Scientist: The target is a DUF5615 domain-containing protein from Cyanophyceae: MLTIAAQDKRILVTHDRKTMPKEFGEFIVSRNSYGVIVIAQHLPVREAINGIIMIWEVSTAEEWLNQIMTLPL
The starting binder is: MKELLRKAERLAKKLKRLAERNGVRDVEIVLSIENGIIASVSMGFERGDFPLIIVWDFPEEPEDPEEPARQTITLYEGFIEYFERAARERQ

Computed backbone of the complex, before any changes:
Amino acid sequence: MLTIAAQDKRILVTHDRKTMPKEFGEFIVSRNSYGVIVIAQHLPVREAINGIIMIWEVSTAEEWLNQIMTLPL
Amino acid sequence: MKELLRKAERLAKKLKRLAERNGVRDVEIVLSIENGIIASVSMGFERGDFPLIIVWDFPEEPEDPEEPARQTITLYEGFIEYFERAARERQ
């Protein structure tokens, strides 16, 4: 997932909260990521959608370079 | 399951059209299905300088085989409602 998102120059949204933080940390040692949003366990899908949309509307791509954050904020 | 998958297909087509009407380019919506169960949903949207890919992964062996499909439908409906609202506000 991280490699594909980086190749496509896109921010990755995933709910793989168990392994993604470690994989992301290892990935950015040698490669750039355009950002990752991790969906917290048990966050209702509707609330996740609202958070994704808010980030998409108010953020810039540069703010997300090599950043990882979890929803809800 | 067959009805949920058919609904998901209809909603994906509607979502793509609505996103395109709102100026989003290169909209791609892909379901990955393994053993008859939705394993993941990938949704790509290109909007200006902030392209987005959503990869929503589901458990490999869900307790309820239909739950991934229900969550996929909810995901599509949420973005449909967003684009419908955005279109109304431009009028």

Colleague: All structures and binding changes here are computed predictions, not observations.

Scientist: Is editing binder Arg47 to Lys harmful or helpful to the complex?

Colleague: Neither; it is predicted to be roughly neutral. In this loop, Arg lies against target Trp56, hydrogen-bonds to its backbone and forms a salt bridge with target Glu57. Lys keeps only the packing, so the polar links seem dispensable. The start remains the running best.

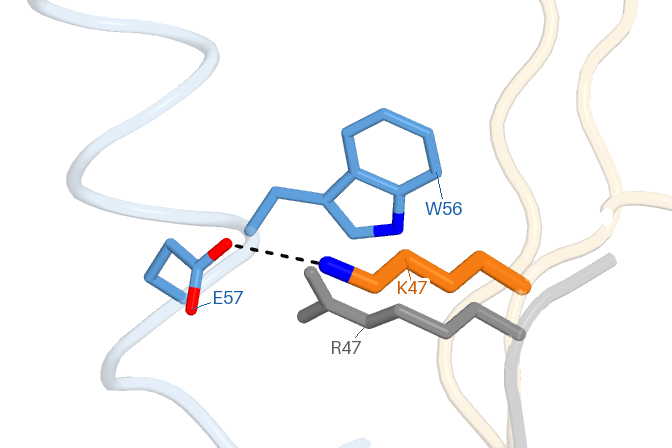
Binder Arg47 to Lys beside target Trp56 and Glu57, with the old side chain gray, the new one orange and target residues blue. Throughout, dashed lines are the polar contacts of just the one model drawn; the text goes by what most predictions agree on, which may be fewer bonds.

Scientist: Evaluate the effect of binder Pro51 to Gly together with Gly78 to Val.

Colleague: Predicted affinity increases, and both edits carry forward. In the binder's third strand, Gly51 trades proline's contact with target Arg10 for a backbone hydrogen bond to target Ile11; proline has no backbone NH to donate. In the second helix, Val78 rests on target Arg46 and Ile49, which glycine hardly reaches. Better strand pairing, fuller packing or both could explain the gain.

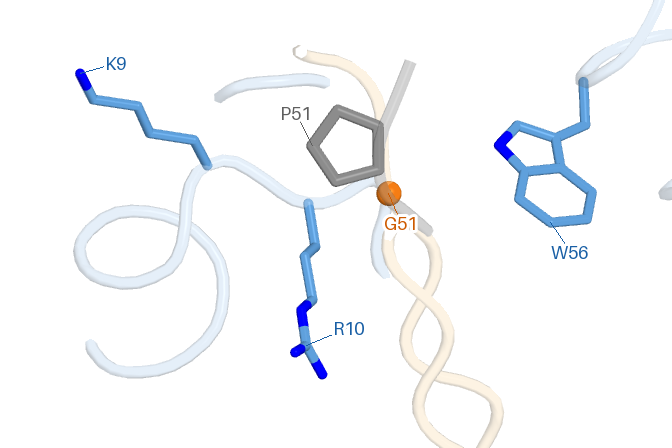
Binder Pro51 to Gly, with target Lys9, Arg10 and Trp56.

Scientist: Is binder Trp56 to Asn bad news for binding?

Colleague: Yes, predicted binding is far worse, so Trp stays. From the third strand, its rings contact target His15, Ile39, Val45 and Ala48. Asn reaches only His15, and its new hydrogen bond there apparently cannot replace the lost hydrophobic packing.

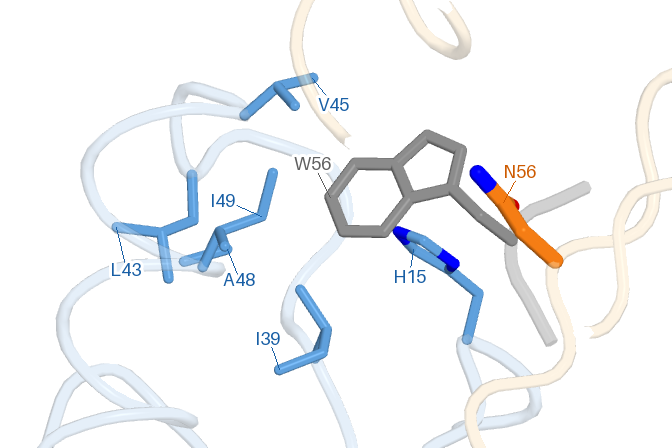
Binder Trp56 to Asn, with target His15, Ile39, Val45 and Ala48.

Scientist: How does binder Glu46 to Gln stack up against the running best?

Colleague: It is predicted to be ahead, and becomes the running best. This loop residue exchanges a salt bridge with target Arg10 for a hydrogen bond. That alone doesn't explain the gain, though a neutral amide may sit more comfortably near target Asp8.

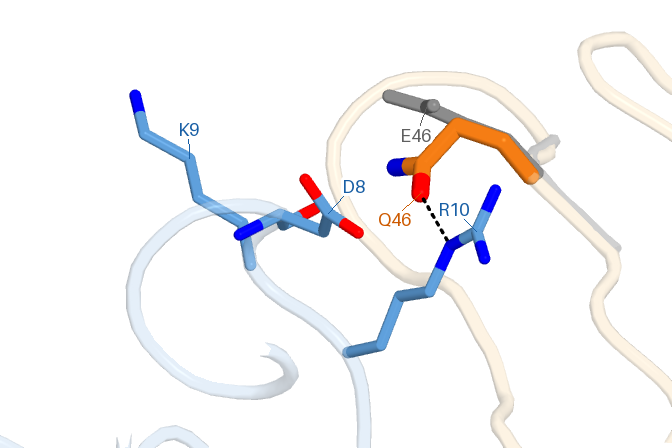
Binder Glu46 to Gln, with target Asp8, Lys9 and Arg10.

Scientist: Do binder Gly44 to Glu and Glu81 to Trp together harm or help?

Colleague: Neither, by prediction, and they are not kept. Glu44, in the second strand, gains a salt bridge with target Arg10. In the second helix, Trp81 gives up the bridge to target Arg46 and finds no lasting contact. Gain and loss may cancel, or both may matter little.

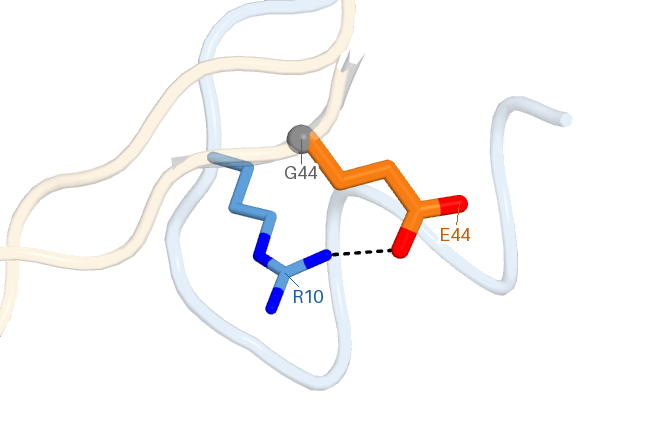
Binder Gly44 to Glu, with target Arg10.

Scientist: What does binder Phe79 to Leu do to affinity?

Colleague: Nothing discernible is predicted, so Phe stays. Both side chains reach from the second helix to target Ile49 and Ile53, suggesting that this hydrophobic patch doesn't require an aromatic ring.

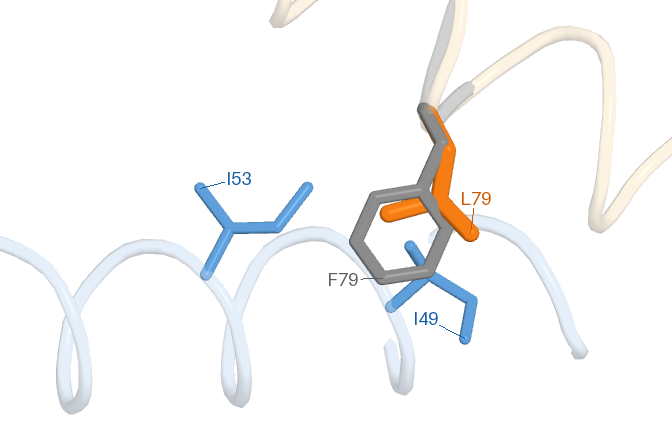
Binder Phe79 to Leu, with target Ile49 and Ile53.

Scientist: Is it bad news to combine binder Gln46 to Leu with Phe79 to Tyr?

Colleague: Yes, modelled binding is worse, and both are dropped. Leu46 cannot make glutamine's hydrogen bond to target Arg10, and binder Gly51 loses a backbone bond to target Lys9. Tyr79 still meets target Ile49 and Ile53, but brings a polar hydroxyl toward a greasy surface. Either edit could be responsible.

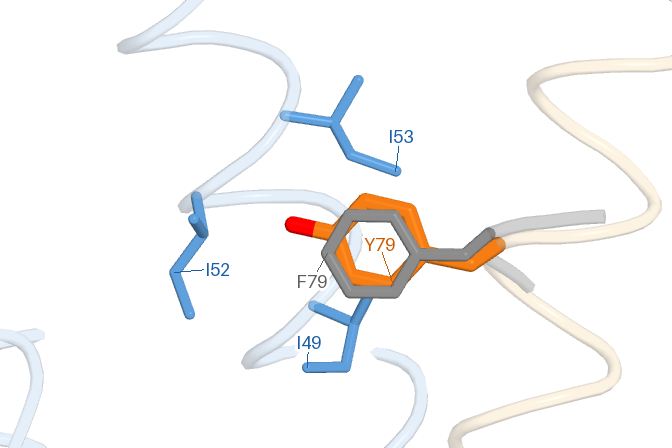
Binder Phe79 to Tyr, with target Ile49, Ile52 and Ile53.

Scientist: How does a design with binder Val24 to Ser and Arg47 to Ala compare with the running best?

Colleague: It falls far behind in predicted binding and is set aside. Val24 only grazes target Trp56, while Arg47 leans on it and pairs with target Glu57. Neither replacement holds a contact, and binder Phe45 and Phe50 also lose interactions with that tryptophan. Since Lys is tolerated at 47, a long side chain may support this loop, but the Ala edit is not isolated.

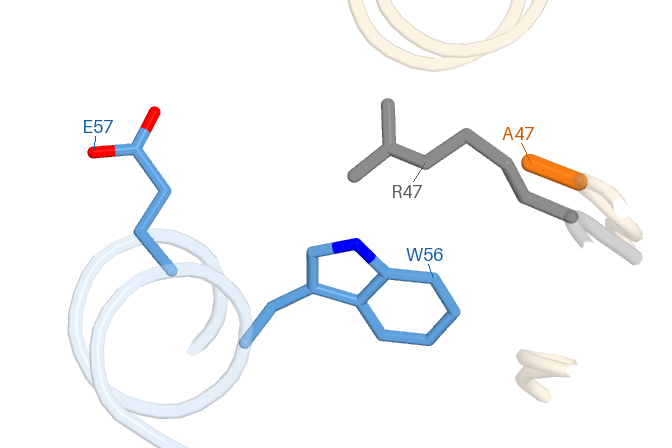
Binder Arg47 to Ala, with target Trp56 and Glu57.

Scientist: Are binder Gly51 to Gln and Ile53 to Trp jointly harmful or helpful?

Colleague: Harmful, by prediction, so neither is kept. Both lie in the third strand. Gln51 gains packing against target Arg10 but loses the backbone bond to target Lys9, while Trp53 adds a contact with target Ile4. Binder Gln46 also loses its hydrogen bond to target Arg10. The combined bulk may disturb the polar contacts along this edge.

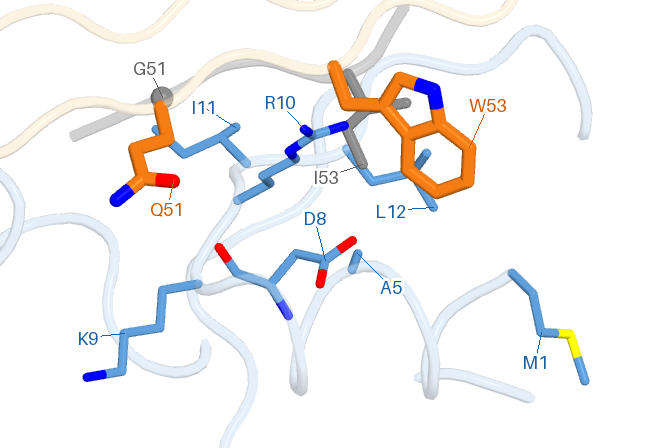
Binder Gly51 to Gln and Ile53 to Trp, with target Ala5, Lys9, Arg10, Ile11 and Leu12.

Scientist: Evaluate binder Asp26 to Gly with Leu52 to Arg.

Colleague: Computed affinity drops sharply, and the running best stands. In the third strand, Leu52 nestles among target Ile11, Ile52 and Trp56. Of these, Arg keeps only Trp56, hydrogen-bonding instead to target Ser59, and the binder shifts position. In its loop, Gly26 loses a hydrogen bond to target Arg10. A charge in a hydrophobic site is a plausible cause, though the two edits can't be separated.

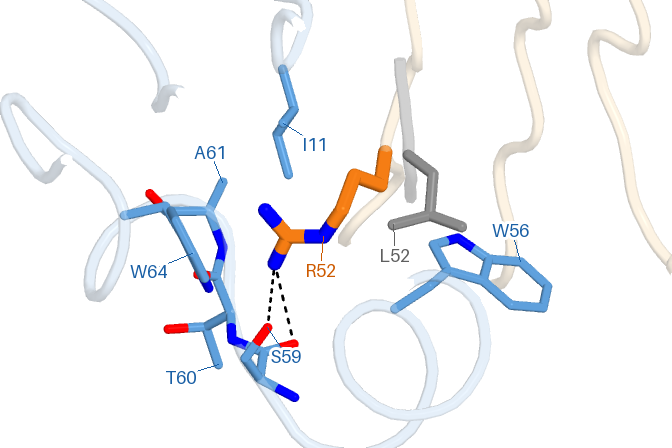
Binder Leu52 to Arg, with the old binder overlaid on the new pose, near target Ile11, Trp56 and Ser59.

Scientist: Is binder Phe79 to Asp bad news?

Colleague: Yes, it is predicted to be far worse, and is discarded. The binder has no reliable placement, so its new contacts are unknown. Phe covers target Ile49 and Ile53, where a carboxylate would probably have to shed water without gaining a polar partner.

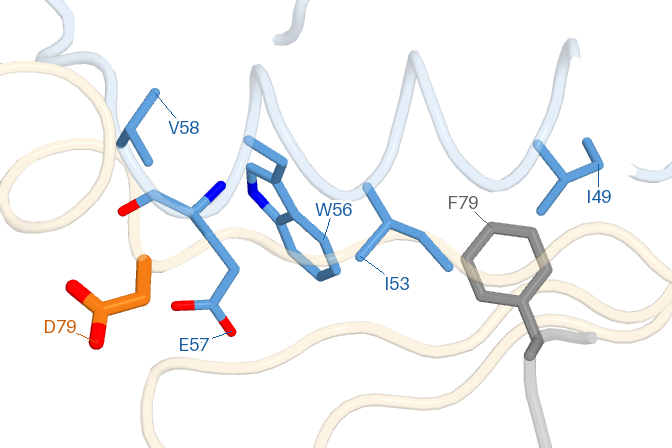
Binder Phe79 to Asp, overlaid on the earlier design's pose, near target Ile49, Ile53, Trp56 and Glu57.

Scientist: Where does binder Phe79 to Met stand against the running best?

Colleague: Roughly level in predicted binding, so Phe stays. Met, like Leu, preserves the contacts with target Ile49 and Ile53. Hydrophobic character seems to matter more here than exact shape.

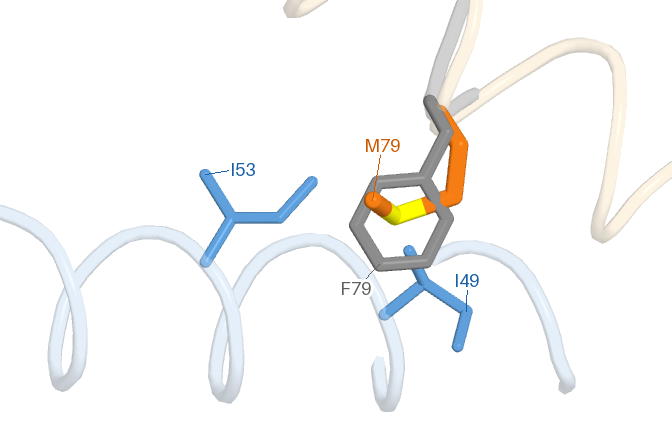
Binder Phe79 to Met, with target Ile49 and Ile53.

Scientist: Does binder Phe45 to Met harm or help the complex?

Colleague: Neither; it is modelled as about neutral and isn't adopted. Both side chains extend from the second strand onto target Trp56, and methionine's flexible, nonpolar chain appears to suit that ring about equally well.

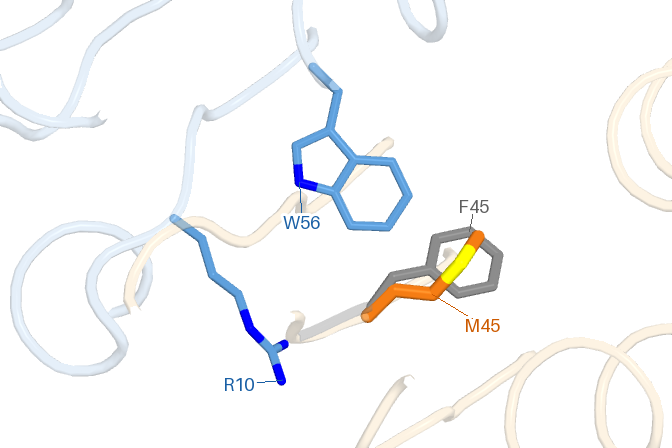
Binder Phe45 to Met, with target Arg10 and Trp56.

Scientist: What is the effect of binder Phe50 to Leu on affinity?

Colleague: Predicted affinity increases, making this the running best. The loop residue still contacts target Ile11, Ser59, Thr60 and Ala61 and keeps its backbone hydrogen bond to target Trp56, but no longer packs against that residue or target Trp64. Elsewhere, binder Gln46 gains a hydrogen bond to the backbone of target Asp8, and binder Trp56 reaches target Ile49, although some packing along the third strand is lost. The smaller side chain may let the interface settle better.

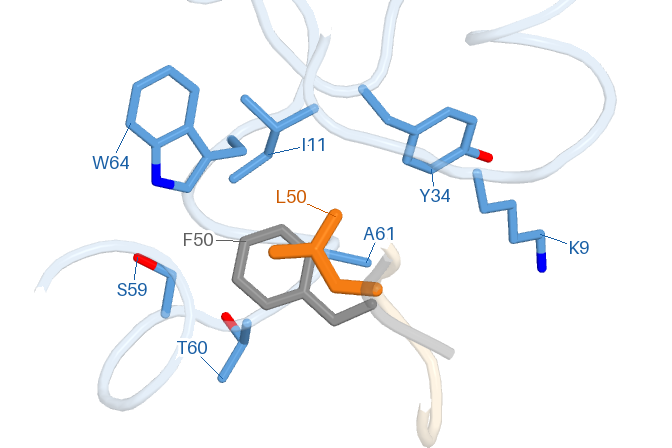
Binder Phe50 to Leu, with target Ile11, Ser59, Thr60, Ala61 and Trp64.

Scientist: Is binder Trp56 to Phe bad news for binding?

Colleague: Yes, binding is expected to weaken, so Trp is retained. Phe still touches target His15, Ile39 and Val45, but loses target Ala48 and Ile49. A single ring seems too small to span the site.

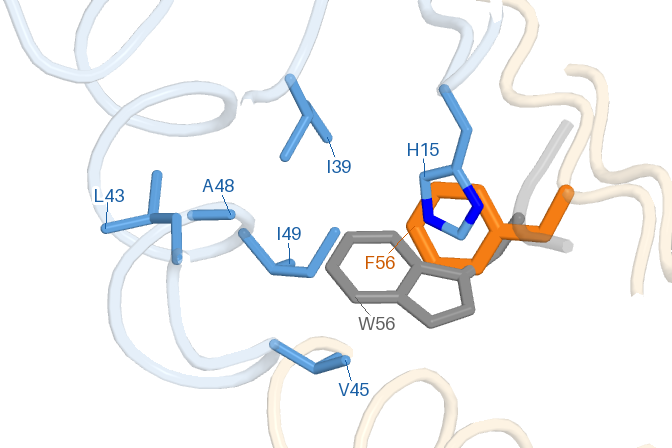
Binder Trp56 to Phe, with target His15, Ile39, Val45, Ala48 and Ile49.

Scientist: How does binder Trp56 to Leu stack up against the running best?

Colleague: Behind it in predicted binding, so nothing changes. Of tryptophan's partners, Leu keeps only target His15. Binder Leu75 also loses touch with target Val45, as it does in the Asn and Phe designs. Hydrophobicity without reach appears insufficient.

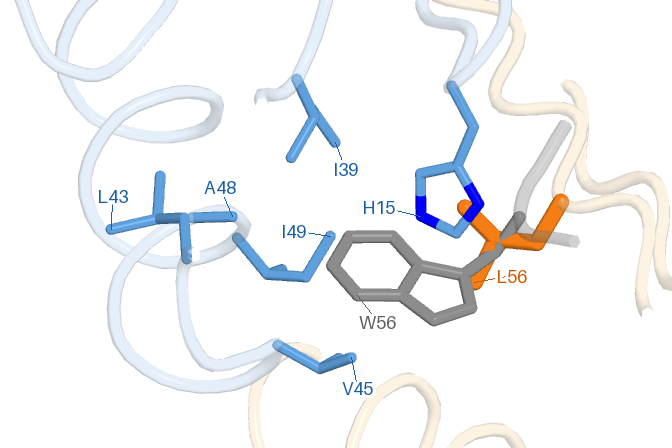
Binder Trp56 to Leu, with target His15, Ile39, Val45, Ala48 and Ile49.

Scientist: Which design is best overall?

Colleague: The binder carrying Pro51 to Gly, Gly78 to Val, Glu46 to Gln and Phe50 to Leu. It is predicted to bind far better than the start, with a confidently modelled interface. Its sequence is: MKELLRKAERLAKKLKRLAERNGVRDVEIVLSIENGIIASVSMGFQRGDLGLIIVWDFPEEPEDPEEPARQTITLYEVFIEYFERAARERQ

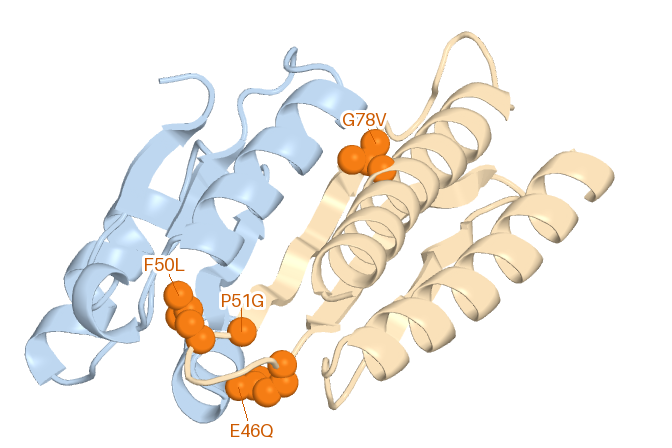
The whole final complex, with the target pale blue, the binder pale orange and side chains that differ from the start as orange spheres.

Scientist: What does this target want from a binder?

Colleague: The predictions favor a paired strand flanked by hydrophobic packing. Binder Gly51, Ile53 and Val55 make backbone hydrogen bonds along target Lys9, Ile11 and Val13. From the same strand, Leu52 meets target Ile52 and Trp56, while binder Trp56 spans the site between target His15 and Ile49, outranking Phe, Leu and especially Asn.

On the binder's second helix, they favor nonpolar side chains over target Val45, Ile49 and Ile53. Phe, Leu or Met serves at 79, and Val78 is favored, though only assessed alongside Gly51. Binder position 45 accepts Phe or Met, and the following loop does best with neutral, polar Gln at 46, long Arg or Lys at 47, and Leu at 50.

The predictions argue against shrinking binder Trp56 or placing Asp at 79. Less certainly, because the edits come in pairs, they also disfavor Arg at binder position 52, Ala at 47, and extra bulk at 51 and 53.